The target is a DUF86 domain-containing protein from Bacillota. Its binding site is a helical surface, with a strip of hydrophobic side chains bordered by polar and charged ones.

Target sequence: MKKYYEVIEKILQLLETIEEGFGYIKEQLEKLHYEEGLVVLKDAMEAIGSIESALHPIKAKLPENNLDVLTLTIKRNMDNAINSYEQGKEVYLVEQIEKETLPSFLTWKEELERALKPYVFS

The starting design is a 72-residue minibinder with three helices: DKERRIKLRIALAALAVIVEALAEDPNLPDEEIRKIARELARRYLKVLREEGVEPELNEDEIVEKLVKMVKS

Computed backbone of the complex, before any changes:
Amino acid sequence: MKKYYEVIEKILQLLETIEEGFGYIKEQLEKLHYEEGLVVLKDAMEAIGSIESALHPIKAKLPENNLDVLTLTIKRNMDNAINSYEQGKEVYLVEQIEKETLPSFLTWKEELERALKPYVFS
Amino acid sequence: DKERRIKLRIALAALAVIVEALAEDPNLPDEEIRKIARELARRYLKVLREEGVEPELNEDEIVEKLVKMVKS
């Protein structure tokens, strides 16, 4: 487990960067800059997938958690936002991000931080 | 805003690739991290050229930014 300290540090750093990305996405969508927001949303979606993949080697060693359910929720919400854009429903994107996508990311981030915290402090 | 977007996209891509590489090999040497950073820099510059955007940084400058970010 200690050999994964650096991976865990980078996962935590990536979580902060994704959150910063959502701040940018929200600002761009509020300005009606949908394409500028969308390219960052897609990058965030890819980064979340990378975190999920990086967790595979250590998943059995984590304390009990709800990460499987929360990961499915954030993935579904991100797919829904992208589909809304592709269907020409851009006007709903700000609300989707604010009410569904960002809150599900923050819940997932908090659970992941809780599960990984013992391995950063020891 | 364009600069902020570019910095975010680079950071997301670099950290995502590094996270996966470190998960596969937790003892990844700094030399391999630099190789990954160079591949990402080349790919990013290729995307900019395809989109008709003039890059503000050359390949070496992007590599140094990525390495600094990973080590910070």
């Amino acid at each position: 487990m200690k050999k994964y300290y650096e991976v865990i540090e980078k996962i935590l750093q990536l979580l902060e960067t994704i959150e910063e990305g959502f701040g940018y996405i929200k600002e761009q969508l509020e300005k009606l800059h949908y394409e500028e927001g969308l390219v960052v949303l897609k990058d965030a979606m890819e980064a979340i997938g990378s975190i999920e993949s990086a967790l595979h080697p250590i998943k059995a060693k984590l304390p009990e958690n709800n990460l499987d359910v929360l990961t499915l929720t954030i993935k579904r919400n991100m797919d829904n936002a992208i589909n809304s854009y592709e269907q020409g429903k851009e006007v709903y994107l700000v609300e989707q991000i604010e009410k569904e996508t960002l809150p599900s990311f923050l819940t997932w981030k908090e659970e992941l931080e809780r599960a990984l915290k013992p391995y950063v402090f020891s | 805003d364009k600069e902020r977007r570019i910095k975010l996209r680079i950071a997301l891509a670099a950290l995502a690739v590094i996270v996966e590489a470190l998960a596969e090999d937790p003892n990844l040497p700094d030399e391999e991290i630099r190789k990954i950073a160079r591949e990402l820099a080349r790919r990013y510059l290729k995307v900019l050229r395809e989109e008709g955007v003039e890059p503000e940084l050359n390949e070496d400058e992007i590599v140094e930014k990525l390495v600094k970010m990973v080590k910070s």

All structures and outcomes here are computed, so the effects on binding, however reasonable, remain unmeasured predictions.

At the start, binder helix 1 lies along the site. Its L8, L12, L15, A16, V19, L22 and A23 form a nonpolar face running from target Y24 to target V7 and A54. Binder R4 and R9 form salt bridges with target E27 and D43, respectively, while binder R5 hydrogen-bonds to target Y24 and binder E20 to target S50. Mutations always refer to the binder. Each variant is made from the incumbent, the best design so far, and ranked against it.

A23W, near the end of helix 1, ranks about level with the starting design, which remains the incumbent. The alanine rests on target A54 alone, whereas tryptophan spreads over target Y4, V7, A54, P57 and I58 and adds hydrogen bonds involving target K3 and A54. Binder A16, P26 and M69 each lose a contact, however, which may cancel the benefit of the large ring.

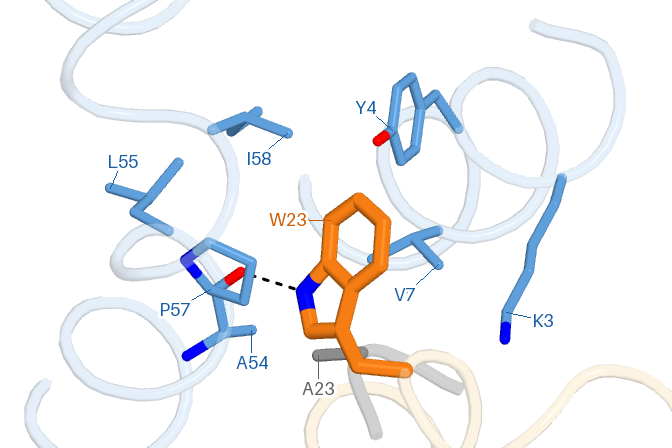
A23W beside target Y4, V7, A54, P57 and I58, with the old side chain in gray, the new one in orange and target residues in blue. Only one of the repeated predictions is pictured each time, with dashes for its possible hydrogen bonds; a bond that most other predictions lack is treated as absent in the text.

R4N, at the beginning of helix 1, leaves the ranking essentially unchanged and is not kept. Arginine lies against target Y24 and pairs with target E27, while the shorter, neutral asparagine makes no lasting contact. Binder L22 picks up target K10. The salt bridge seems to be worth little, as is common for ion pairs at the rim of an interface, where water competes for both charges.

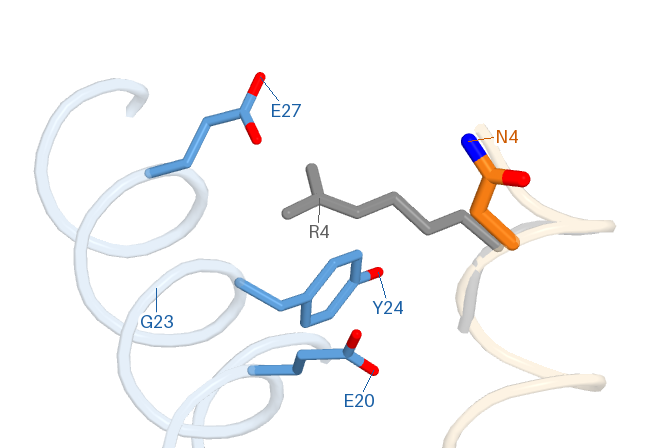
R4N with target E20, G23, Y24 and E27.

The variant combining V19I and L22R in helix 1 ranks worse. Isoleucine keeps valine's contacts with target K10 and I11 and extends to target S50, I51 and A54. Arginine trades leucine's packing against target E6 and V7 for a salt bridge to that glutamate. Lost nonpolar contact at position 22 or crowding at position 19 could be responsible, and neither mutation is retained.

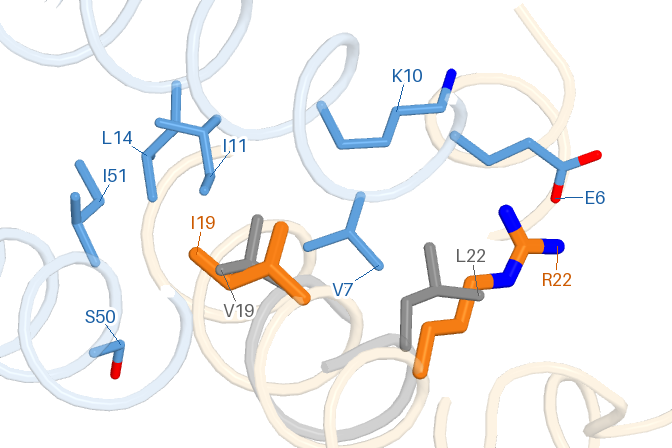
V19I and L22R among target E6, V7, K10, I11, S50 and I51.

A23G ranks better and becomes the incumbent. Without the methyl group that sat on target A54, the residue only grazes target V7, A54 and P57. Nearby, binder I18 gains target K10 and binder V19 gains target L14 and I51, although binder D1, M69 and V70 lose hydrogen bonds. Glycine may let helix 1 settle more snugly into the hydrophobic strip. Since tryptophan is tolerated here, a simple lack of room is an unlikely explanation.

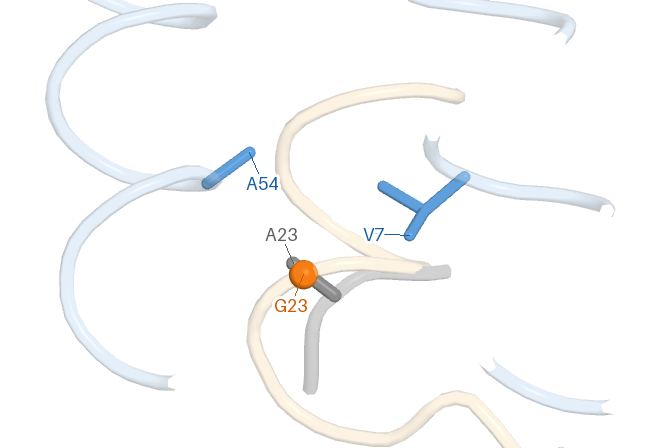
A23G next to target V7 and A54.

With R9V in helix 1, the design ranks far worse. The incumbent's arginine lays its long side chain over target V39 and V40 and ends in a salt bridge with target D43. Valine offers neither the reach nor the charge, which plausibly explains the drop. The variant cannot be placed reliably on the target, so its own contacts are unknown.

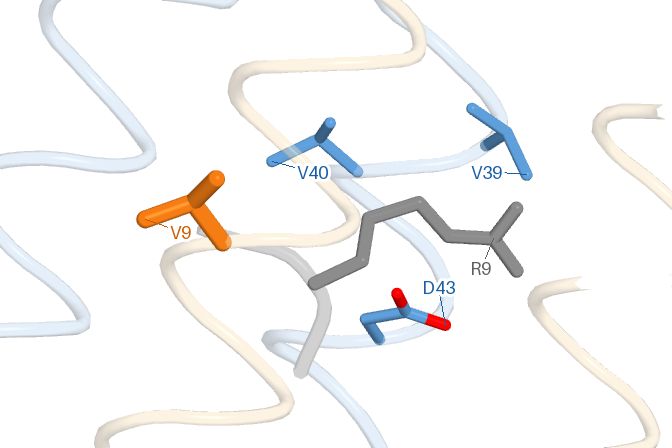
R9V laid onto the incumbent's pose, with target V39, V40 and D43.

K35E, a charge reversal in helix 2, ranks better and is carried forward with A23G. Neither lysine nor glutamate has a persistent contact with the target, so the interface does not explain the gain. A change in the charge balance within the binder is one possibility.

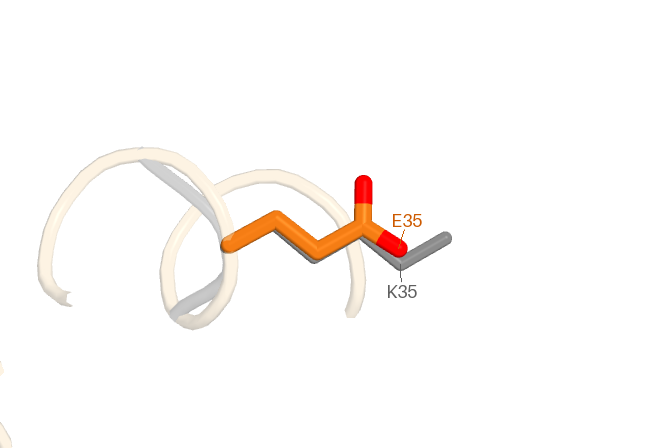
K35E, with no target residue close enough to draw.

E39K, the opposite reversal one turn along helix 2, makes no appreciable difference to the ranking. The position stays clear of the target with either charge, and the incumbent keeps its glutamate.

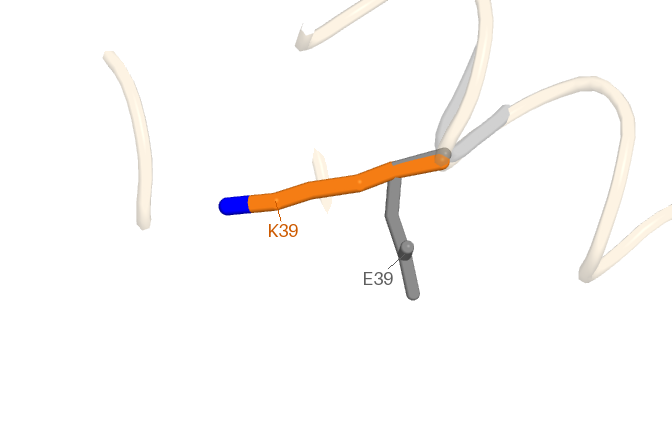
E39K, with no target residue within drawing range.

R9L ranks far worse than the incumbent. Arginine's packing on target V39 and salt bridge to target D43 give way to a complex with no dependable predicted arrangement. Leucine is longer than valine and better suited to a helix, yet both fare badly. This suggests that the position needs arginine's pairing with the aspartate, which a nonpolar side chain cannot supply.

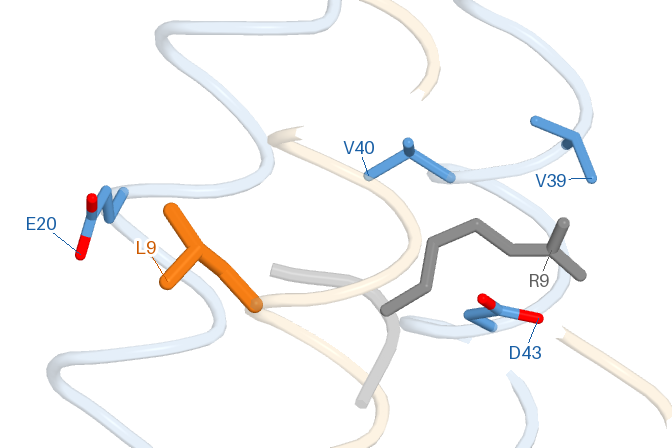
R9L superimposed on the incumbent's pose, near target V39, V40 and D43.

Together, D1N at the N-terminus and L15F in the middle of helix 1 rank far worse. Asparagine gives up the aspartate's hydrogen bond to target Q28 and only brushes target Y24. Phenylalanine meets target Q13 and L14, just as leucine does. The A23G variant improved while losing that same hydrogen bond, so suspicion falls on the fit of the rigid aromatic ring, but neither mutation is tested alone.

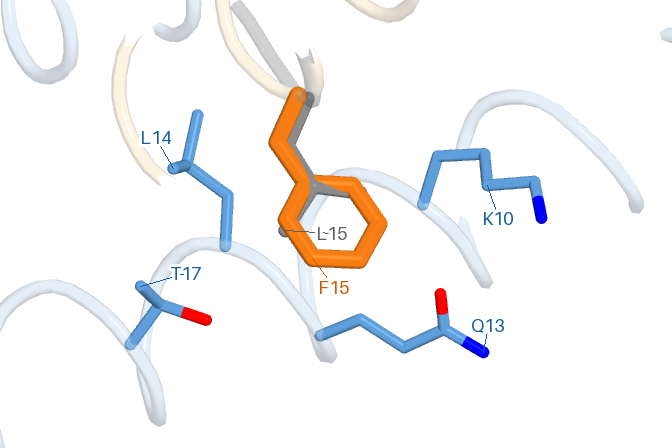
L15F facing target K10, Q13, L14 and T17.

Pairing L8Y with E20A, both in helix 1, gives a variant that ranks worse. Tyrosine still lies against target E20 and Y24 but loses leucine's contact with target G21. Alanine cannot form the glutamate's hydrogen bond to target S50 and hardly reaches it. A glycine leaves a hollow on a helix surface that may suit leucine better than a broad ring, though either mutation could account for the result.

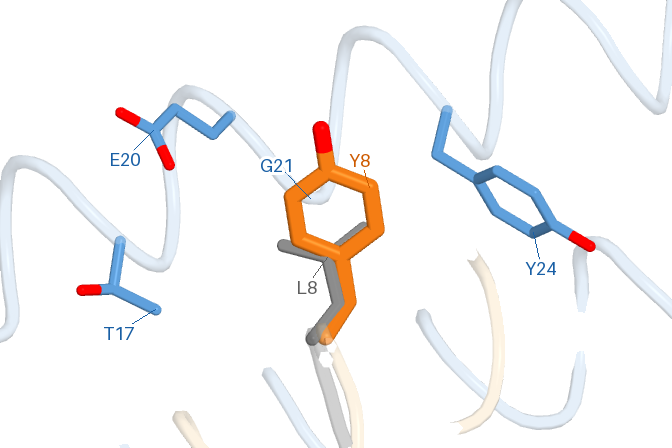
L8Y with target T17, E20, G21 and Y24.

L12M with E20Y ranks on a par with the incumbent and is not adopted. Methionine retains leucine's contacts with target T17, I18 and D43 and stretches to target A44 and A47. Tyrosine leaves target S50 for S53, while binder A16 gains a backbone hydrogen bond to target S50. Both mutations may be harmless, or one may offset the other.

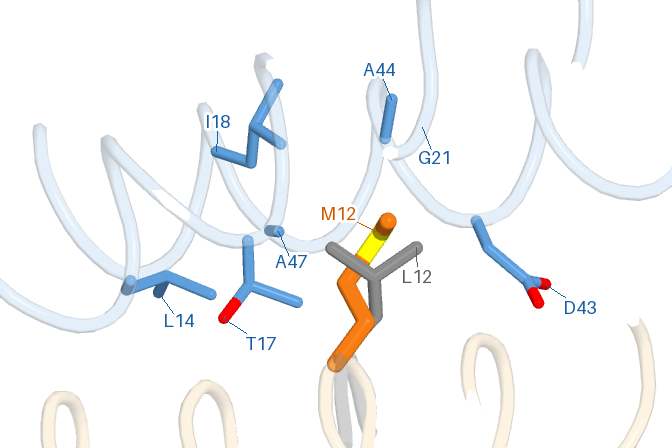
L12M amid target T17, I18, D43, A44 and A47.

I36V and L40A shorten two hydrophobic side chains in helix 2, and the variant ranks better, so both join the incumbent. Neither position holds a target contact before or after. Elsewhere, binder E20 gains target S53, binder L22 moves from target E6 and V7 to K10, and binder R43 loses a salt bridge with target E46. Repacking within the binder may adjust how helix 1 is presented, but these contacts give no clear reason for the gain.

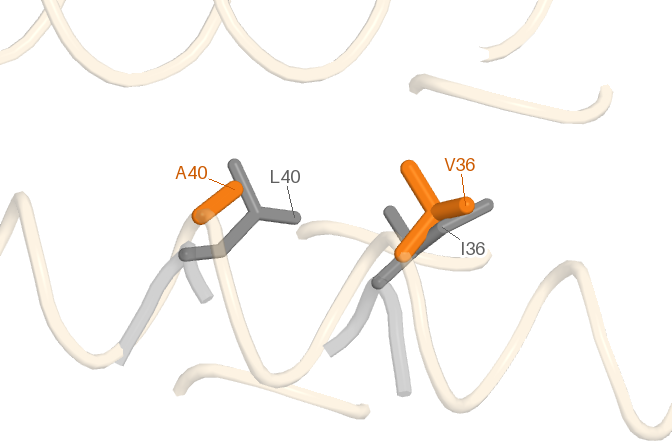
I36V and L40A, with no target residue near enough to show.

For D25N in the loop after helix 1 plus K68A in helix 3, the ranking is about the same, and the incumbent stands. Neither position engages the target steadily, with or without its charge. The salt bridge between binder R43 and target E46 returns without evident benefit, suggesting that it matters little.

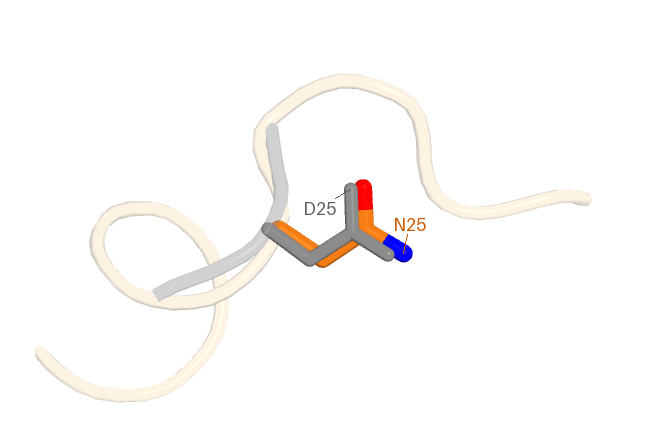
D25N, with no target residue close enough to appear.

E24F at the end of helix 1, combined with M69Q in helix 3, ranks far worse. Position 24 exchanges a glancing contact with target P57 for one with target K3. Position 69 loses its backbone hydrogen bond to target K10 and also just skims target K3. The whole binder shifts: its R5 loses the hydrogen bond to target Y24 and contact with target V40, and its L12 leaves target D43. The damage probably reflects this wider displacement, whichever mutation causes it.

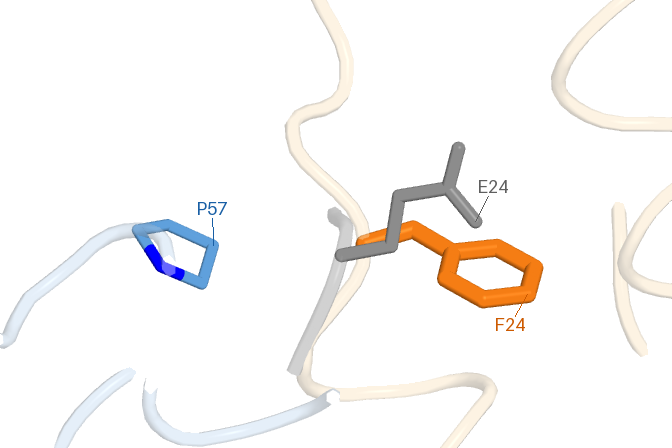
E24F alongside target P57.

E31K in helix 2 ranks much like the incumbent and is left behind. Neither side chain has a stable partner on the target, consistent with a position where charge has little influence.

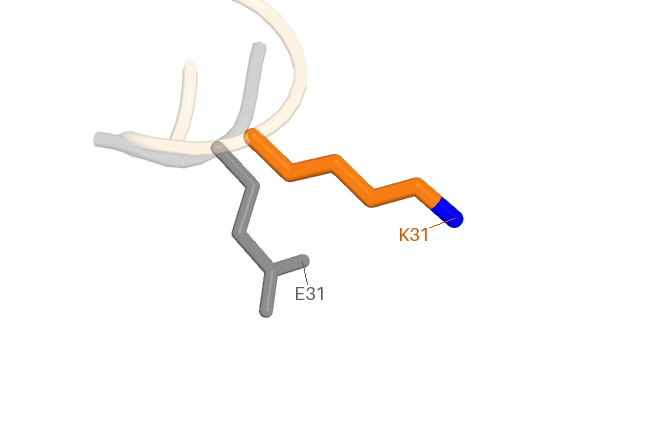
E31K, with no target residue in drawing distance.

A37G in helix 2 and V67A in helix 3 together rank better, and both are carried forward. Neither position makes sustained target contact in either form. At the interface, binder L22 returns from target K10 to E6 and V7. The reverse move also accompanied an improvement, so it is a poor explanation by itself. Smaller side chains may instead alter how the binder's helices fit together.

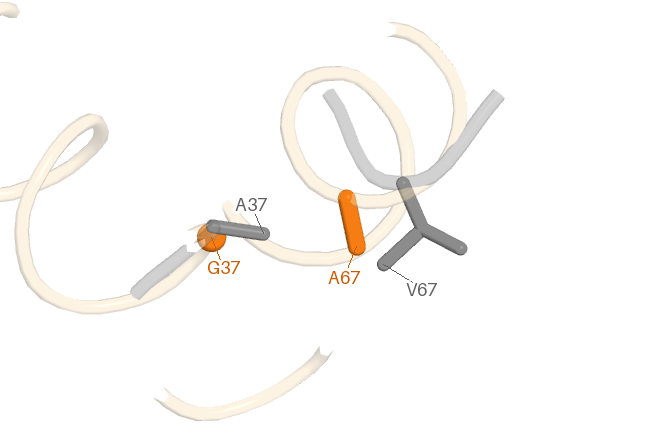
A37G and V67A, with no target residue sufficiently close to draw.

The variant with P26A in the loop after helix 1 and V70I in helix 3 ranks far worse. Proline sits against target K3 and Y4, whereas alanine keeps only the lysine. Valine's faint contacts with target E6 and K10 narrow to the latter with isoleucine, and binder L22 loses target E6. Proline may both shape the loop and provide a surface for the tyrosine, although a cost from the larger isoleucine cannot be excluded.

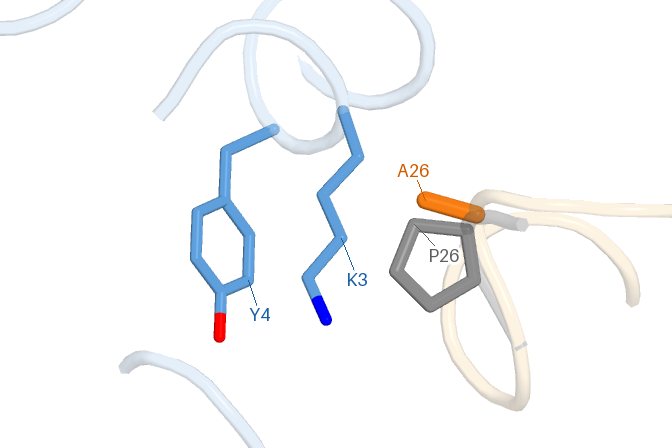
P26A beside target K3 and Y4.

R4V and G23N, at opposite ends of helix 1, rank far worse as a pair. In the incumbent, arginine contacts target Y24 and E27, and glycine lies lightly against target V7, A54 and P57. The variant yields no trustworthy placement to compare. Because R4N and A23W are tolerated in the starting design, neither the lost salt bridge nor added bulk is a sufficient explanation. Valine's weak helix preference, or a polar amide facing a nonpolar patch, could contribute.

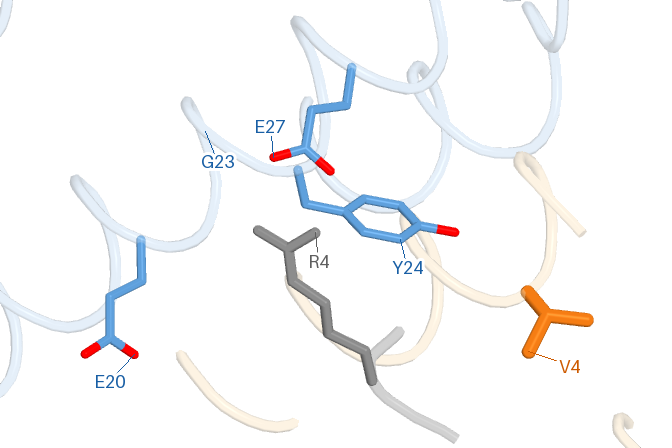
R4V overlaid on the incumbent's pose, with target E20, G23, Y24 and E27.

With E20N and P26Y, the design ranks far worse. Asparagine loses the glutamate's hydrogen bond to target S50 and keeps only marginal contact with target S50 and S53. Tyrosine touches target K3 but not Y4, and binder L22 swaps target E6 for K10. The E20Y variant lost the same hydrogen bond without a net penalty, while both variants lacking P26 fall sharply. That points toward the proline, though its replacement is never isolated.

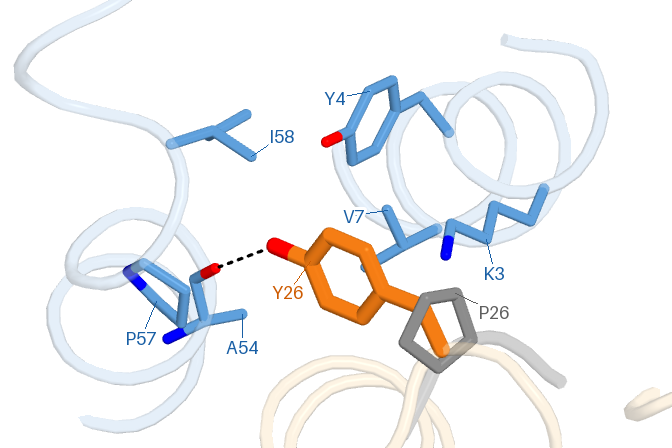
P26Y with target K3, Y4, V7, A54, P57 and I58.

The best design overall carries A23G, K35E, I36V, A37G, L40A and V67A. It ranks far better than the start, and its interface is predicted with confidence.

Final sequence: DKERRIKLRIALAALAVIVEALGEDPNLPDEEIREVGREAARRYLKVLREEGVEPELNEDEIVEKLAKMVKS

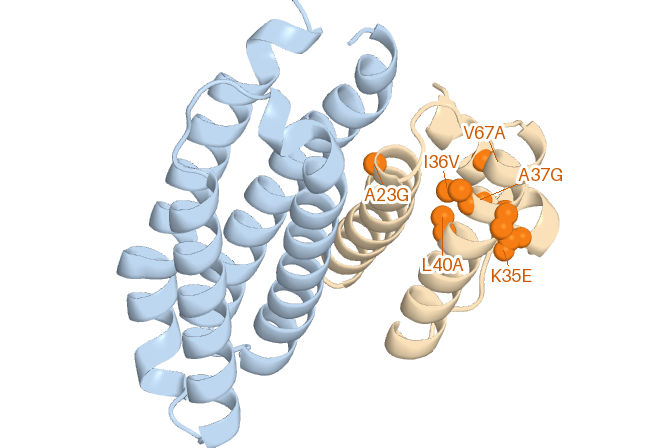
The final complex, with the target in pale blue, the binder in pale orange and side chains that differ from the start as orange spheres.

For this target, the predictions favor a helix with an aliphatic face laid along the hydrophobic strip. Binder L8 covers target G21 and Y24, binder L12 meets target T17 and I18, and binder L15 lies on target Q13 and L14. Further along, binder A16 sits on target A47, binder V19 on target I11, L14 and I51, and binder L22 on target E6 and V7. Glycine is the best residue tried at binder position 23, and proline appears preferred at position 26, against target K3 and Y4.

The clearest polar preference is for arginine at binder position 9, paired with target D43. Binder R5 hydrogen-bonds to target Y24, and binder M69 and S72 to target K10, though their separate contributions are untested. The salt bridge from binder R4 appears dispensable, and the evidence on binder E20's hydrogen bond to target S50 is mixed.

Above all, the predictions disfavor replacing binder R9 with an aliphatic residue. Paired mutations also counsel caution over aromatics at binder positions 8, 15 and 24, arginine at 22, asparagine at 23 and loss of P26 or M69. Enlarging interface side chains to add contacts brings no predicted gain in these variants. The favored design keeps the main contact residues, removes the side chain at position 23, and carries glutamate at 35 and smaller residues in the supporting helices.